Q: The target is the ribonuclease VapC, with this sequence: MYLIDTNIIIYHLANMPQAVYFLDNHRNQLAISTITVAEVLSFPMNDETLATMHRFLEDNFTWLDVSRDIVLKTAEIRRQKKTKTPDALIAATALQHGLILVSRNEKDFKHLPLKLINPMGN

The starting minibinder is: MERFRRALSDSNTDVDEEQLDKMSLSWLRVRLAVLKEILEEISEDGDPSDISRIERLIREVERAIERKEREQ

This is the structural model for those sequences.
């Protein structure tokens, strides 16, 4: 199972082929943090688009809540090395669930002991 | 919509009909909703070539949805 960040969803919707191919080939193996859901649904959009986006996220991803264990792991990550909280939360989620993180932003995660795929290749 | 519009501009990729036919209805429908909202935002003041590109992308997604619904 793959933990998908916000940017990869945006790239698929913008028809970037690397994101499209990766997400289409791993259908039913996709997870997102509820922090990612909050970020995506906070984008300014009209009511019709918002409802469509909400249903899309429910239908295509396993939603992973920010549990107390994830919060504690996030704190550990931030104590060990200066890491922005959203990045540490996503990393802690991937580590706690044994998931592969899918993100374009390799440099922000390379110091952490997690598996990462960058479908965009940089 | 700004983030979606920016990513779409950066992609500068034409749509492949085979690729669209592999996408699920759920992905096609959310892409269509995003494209239609972007078109609304730029329709009065946008660059004519951007408007034409968005209109073409919308038609291609709509056709893919129609093809997929006929299979059911």

A: All structures and binding changes discussed here are computational predictions, not experimental observations.

Q: What does Q19D/W27V do to the binder?

A: It is predicted to bind much worse, with no reliable pose. In the starting design, W27 on helix 3 lies against target H12, L13, L23, F56 and F61, while Q19 on helix 2 hydrogen-bonds to target N15 and touches V20 and Y21. Valine probably cannot fill the tryptophan's space, though the shorter, charged aspartate may also contribute.

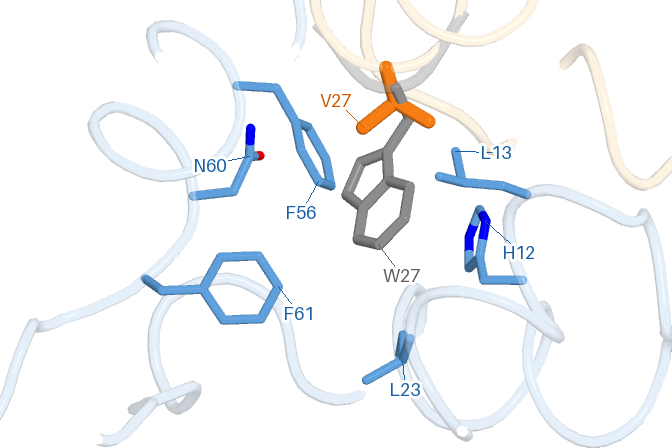
W27V overlaid on the starting pose near target H12, F56 and F61, with the old side chain gray, the new one orange and target residues blue. Dashes in these pictures mark polar contacts in a single prediction; the text goes by what most predictions agree on, which may be fewer bonds.

Q: And R3H/V15I/R31F?

A: Predicted binding falls sharply, and the placement becomes uncertain. Binder R3 on helix 1 has a salt bridge to target E39 and a hydrogen bond to N7, while binder R31 on helix 3 hydrogen-bonds to target N15 and the H12 backbone. Histidine has less reach and phenylalanine cannot donate such bonds, so either could be responsible. Binder V15 only grazes the target.

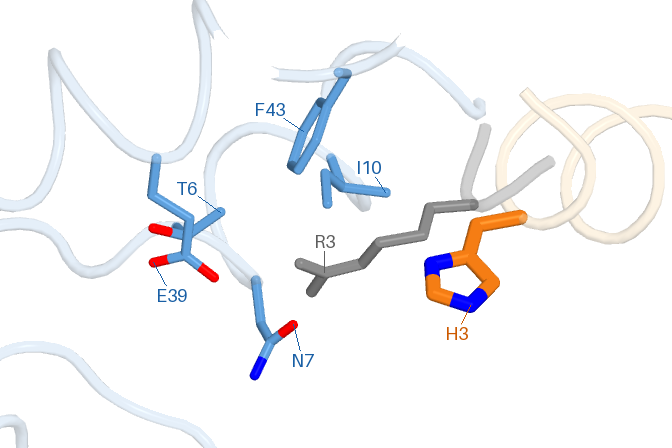
R3H overlaid on the starting pose near target N7, I10 and E39.

Q: How does D14E/V34F fare?

A: This mutant is predicted to bind far worse and has no dependable pose. The binder's loop residue D14 only brushes target N15, and its V34 on helix 3 only brushes T49 and M53. Such light contacts explain little, although an aromatic ring may crowd the interface.

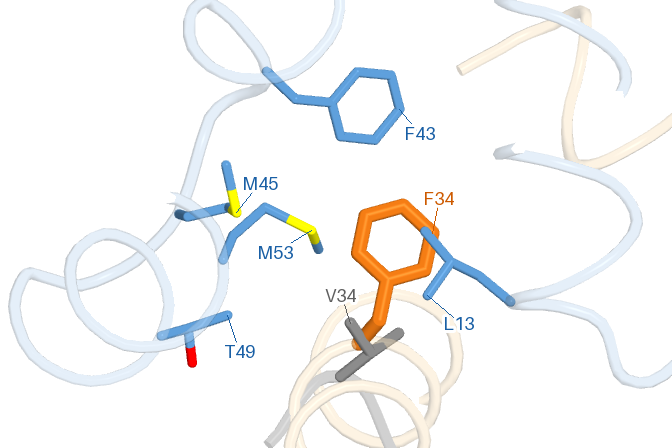
V34F beside target F43, T49 and M53.

Q: What about A7T/V34I?

A: The pair is predicted to diminish binding greatly, again leaving the pose unresolved. Binder A7 on helix 1 sits just at the edge of target I10, A14 and M16. Both substitutions add bulk, so the slim gaps at binder positions 7 and 34 may not be usable space.

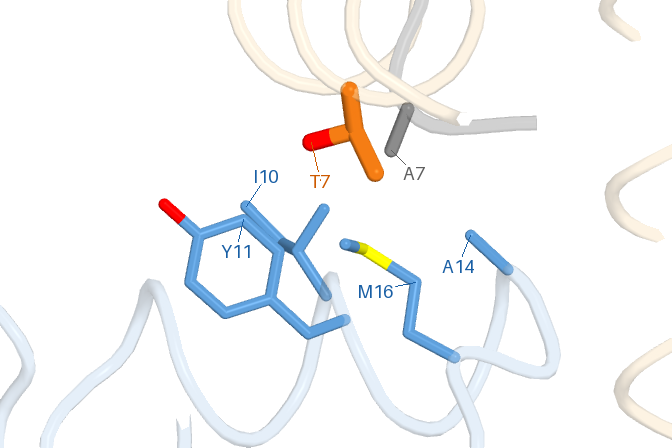
A7T beside target I10, A14 and M16.

Q: What happens with F4I/M23L/R31K?

A: It is predicted to bind better and becomes the best design so far. Binder I4 keeps phenylalanine's contacts with target I10, L13 and F43, trading M53 for A14. The binder's loop residue L23 reaches target V20 and D24 as well as H12. Binder K31 retains arginine's hydrogen bonds and adds one to the H12 side chain.

Binder M1 loses its backbone bond to target P44, but W27 picks up N60 and V30 picks up L13. The branched side chains may fit this helical surface more snugly, though no substitution can take sole credit.

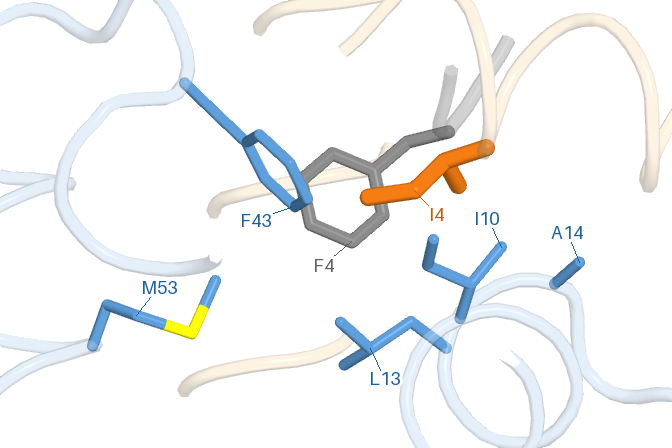
F4I among target I10, L13, A14, F43 and M53.

Q: With those three carried forward, what does D16I/Q19L/W27Y do?

A: It is predicted to bind much worse, and no trustworthy pose emerges. Isoleucine cannot make binder D16's hydrogen bond to target Y21, and leucine removes the polar tip of binder Q19. Tyrosine remains aromatic but may cover less of the patch around target F56 and F61 than W27, which also hydrogen-bonds to N60.

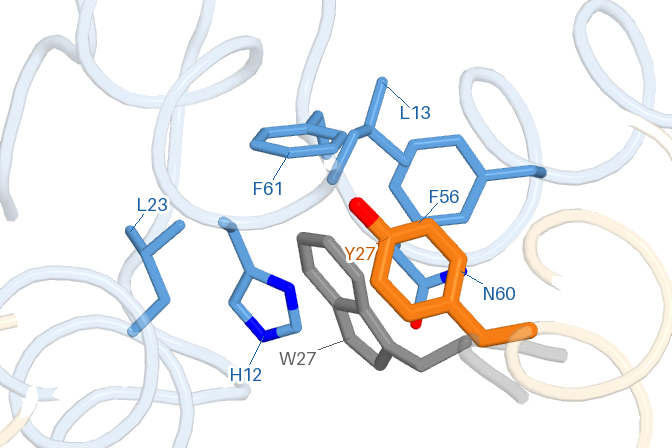
W27Y overlaid on the earlier pose near target H12, F56, N60 and F61.

Q: And V15A/W27V?

A: A large loss of binding is predicted, without a settled pose. Binder V15 has no consistent target contact in the best design so far, so suspicion falls on stripping the tryptophan's rings from the largely hydrophobic patch.

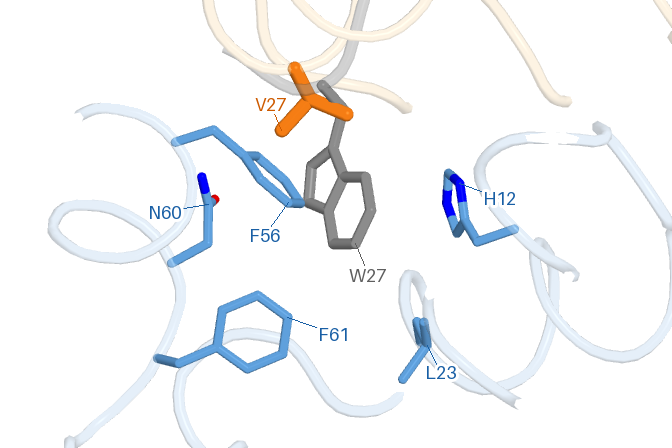
W27V overlaid on the earlier pose near target L23, F56 and F61.

Q: How about D16S/Q19M/W27D?

A: This combination is predicted to diminish binding. Binder D27 hydrogen-bonds to target H12 and touches F56, but loses target L23, N60 and F61. Binder S16 gives up the bond to target Y21, while M19 keeps V20 and Y21 and adds D24. The new contacts seem insufficient compensation, yet the pose survives, so side-chain size at position 27 cannot be the whole story.

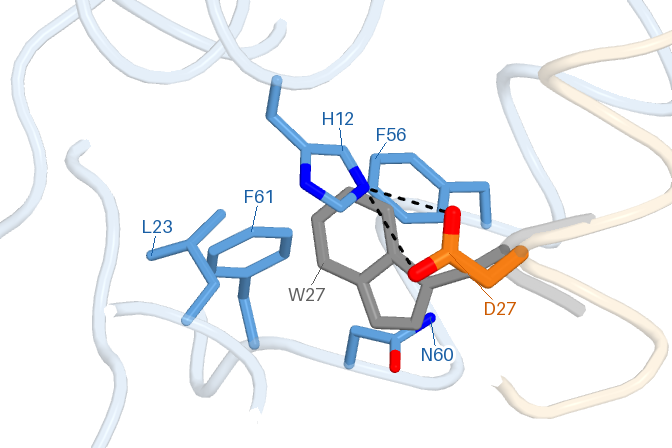
W27D near target H12, L23, F56 and F61.

Q: What is the outcome for L23I/K31Q/E41R?

A: The mutant is predicted to bind far worse. Binder I23 keeps only target V20, losing H12 and D24, perhaps because isoleucine branches closer to the backbone. Binder Q31 still bonds to target N15 and the H12 backbone, but lacks lysine's charge and its bond to the H12 side chain. R41 on binder helix 3 gains a hydrogen bond to the target P44 backbone, so the weakened grip around H12 is the likelier cause.

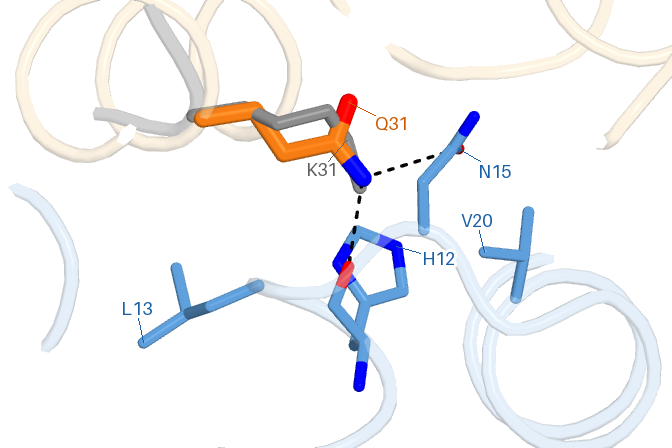
K31Q beside target H12 and N15.

Q: What does M1L/T13L/W27Y give?

A: Binding is predicted to be much worse, with the binder's position uncertain. Binder M1 normally rests on target M45, and T13 on P17, both loop residues. Either change could matter, but the recurrence of W27Y suggests that tyrosine is a poor stand-in for tryptophan.

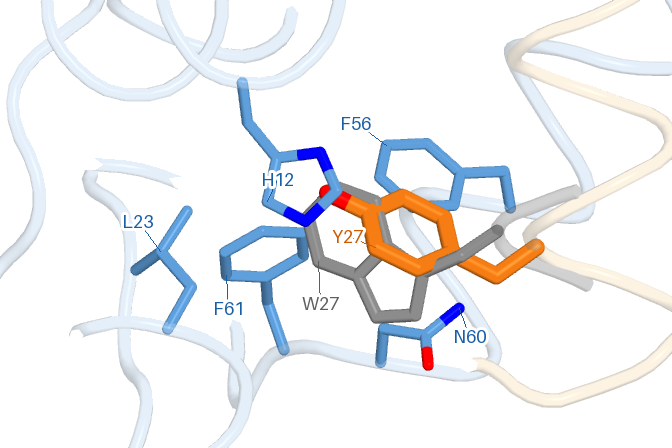
W27Y overlaid on the earlier pose near target L23, F56 and N60.

Q: And Q19D/W27T?

A: These are predicted to diminish binding severely, leaving no credible pose. Small, polar threonine seems ill-suited to target F56 and F61. Aspartate also puts a charge where binder Q19 lies against target V20 and Y21.

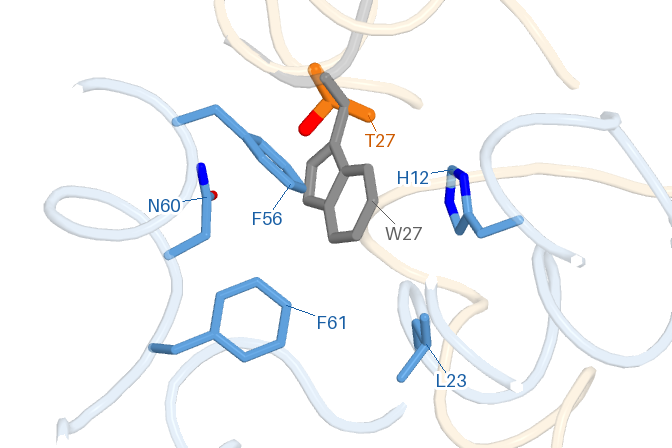
W27T overlaid on the earlier pose near target H12, F56 and F61.

Q: What happens with S11N/E41R?

A: The pair is predicted to boost binding, making this the best design so far. Binder N11 settles against target M16, which serine only skimmed. Nearby, binder N12 takes over target P17 from T13, which now makes a backbone hydrogen bond to target N15. Binder R41 donates a hydrogen bond to the target P44 backbone, something glutamate cannot do. Either site may supply the gain, and R41's presence here further implicates L23I or K31Q in the earlier loss.

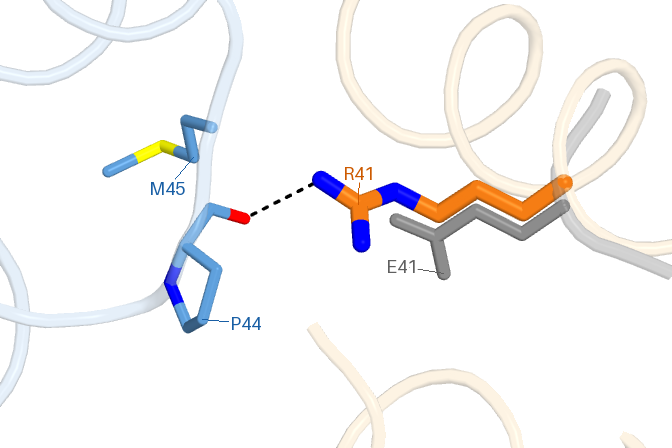
E41R beside target P44 and M45.

Q: Building on that design, how does V15A/S24T/W27V do?

A: It is predicted to bind far worse, with no convincing pose. Binder V15 now touches target N15, P17 and V20, so shortening it could cost something, while S24 hardly meets target N60. Losing W27's broad contact remains the leading suspect.

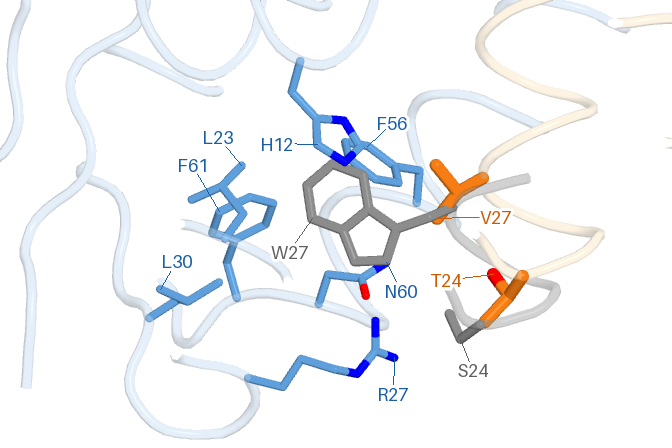
W27V/S24T overlaid near target R27, F56, N60 and F61.

Q: What about Q19L/S24T/K36R?

A: Worse binding is predicted. Binder L19 still lies on target V20 and Y21 but cannot make glutamine's current hydrogen bond to D24. Binder T24 gains target R27, and position 36 has no lasting contact either way. Binder T13 also loses its hold on target N15. These contacts do not single out a cause.

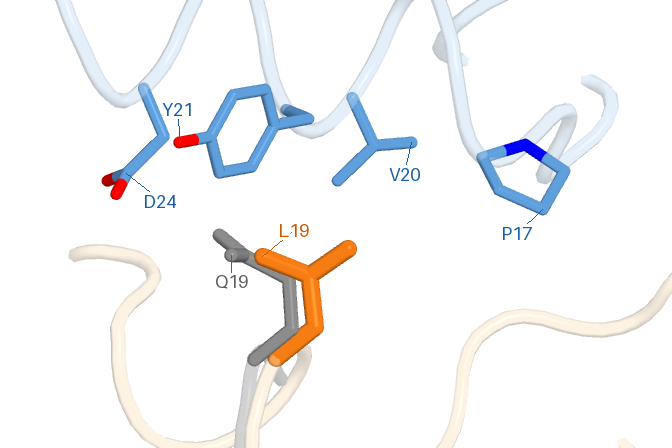
Q19L near target P17, V20, Y21 and D24.

Q: And N12K/V15A/Q19L?

A: Predicted binding is about unchanged, so the best design so far stays. Binder K12 leaves target P17, but L19 and T13 now touch it. Binder A15 keeps target V20 and forms a backbone-to-backbone hydrogen bond with N15, perhaps replacing the bond T13 loses. Leucine at 19 is thus tolerated in this company, despite lacking the bond to target D24.

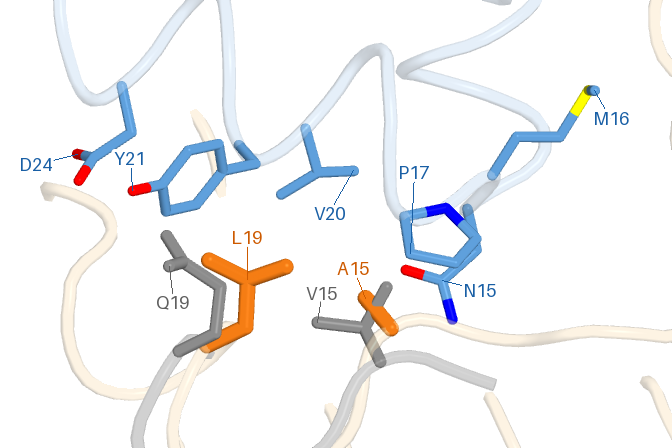
Q19L/V15A near target N15, P17, V20 and Y21.

Q: What does V15A/D21N do?

A: It is predicted to bind about equally well and is not kept. Binder A15 again hydrogen-bonds through its backbone to target N15 as T13 shifts to P17. Neither residue at binder position 21 engages the target consistently. This tolerance of V15A points more firmly to W27V as the trouble when the two are combined.

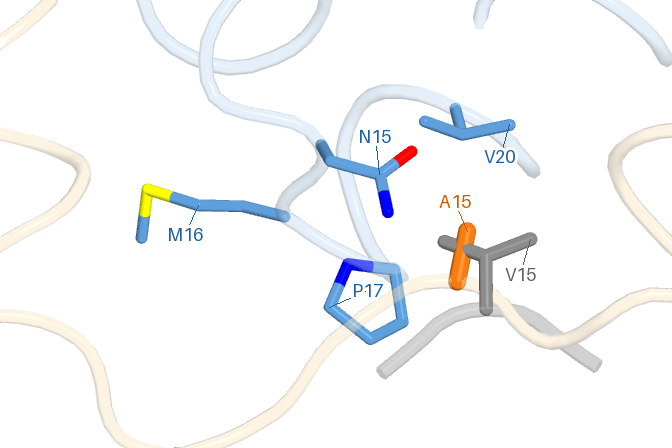
V15A beside target N15, P17 and V20.

Q: How does R3K/N11L/R41Q fare?

A: It is predicted to bind much worse. Binder K3 still touches target I10 but loses both the E39 salt bridge and the N7 hydrogen bond, suggesting that arginine's reach and forked tip matter beyond its charge. Binder L11 loses target M16, and Q41 loses the bond to the P44 backbone. Any of these could contribute.

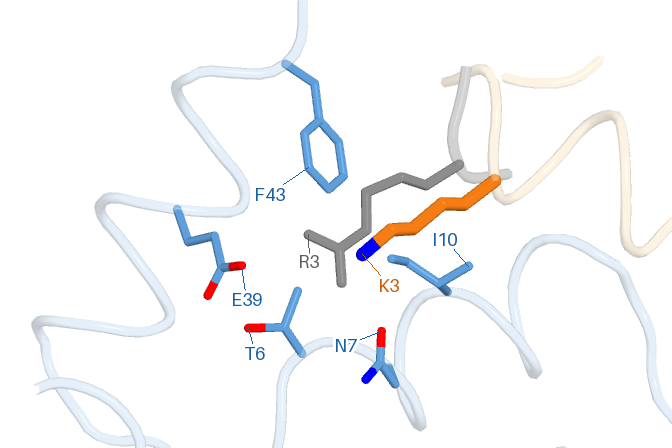
R3K near target N7, I10 and E39.

Q: Which design is best overall?

A: The one carrying F4I/S11N/M23L/R31K/E41R, which has a confidently modelled interface and is predicted to bind far better than the start.

Its sequence is: MERIRRALSDNNTDVDEEQLDKLSLSWLRVKLAVLKEILERISEDGDPSDISRIERLIREVERAIERKEREQ

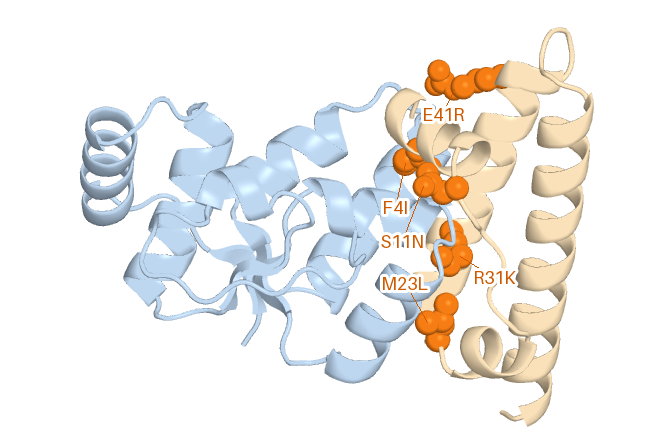
The final complex, with the target pale blue, the binder pale orange and side chains that differ from the start as orange spheres.

Q: What does this target want from a binder?

A: The predictions favor tryptophan at binder position 27, covering target H12, L23, F56, N60 and F61. Every mutant replacing it is predicted to bind worse, although each has other substitutions too. Around it, they favor leucine at binder 23 and lysine at 31, both engaging target H12, and isoleucine at 4 against target I10, L13, A14 and F43.

The favored polar contacts come from binder R3, reaching target N7 and E39, R41, reaching the P44 backbone, and N11, resting on M16. Binder V30 against target L13, M53 and F56, and E37 bonding to N46 and T49, also support the modelled interface, but neither is varied.

Binder positions 12, 15 and 21, and sometimes 19, appear more forgiving. The predictions argue against replacing W27, shortening R3 or R41, putting isoleucine at 23, removing the charge at 31, or adding bulk at 7 and 34, though all these cautions rest on combined substitutions.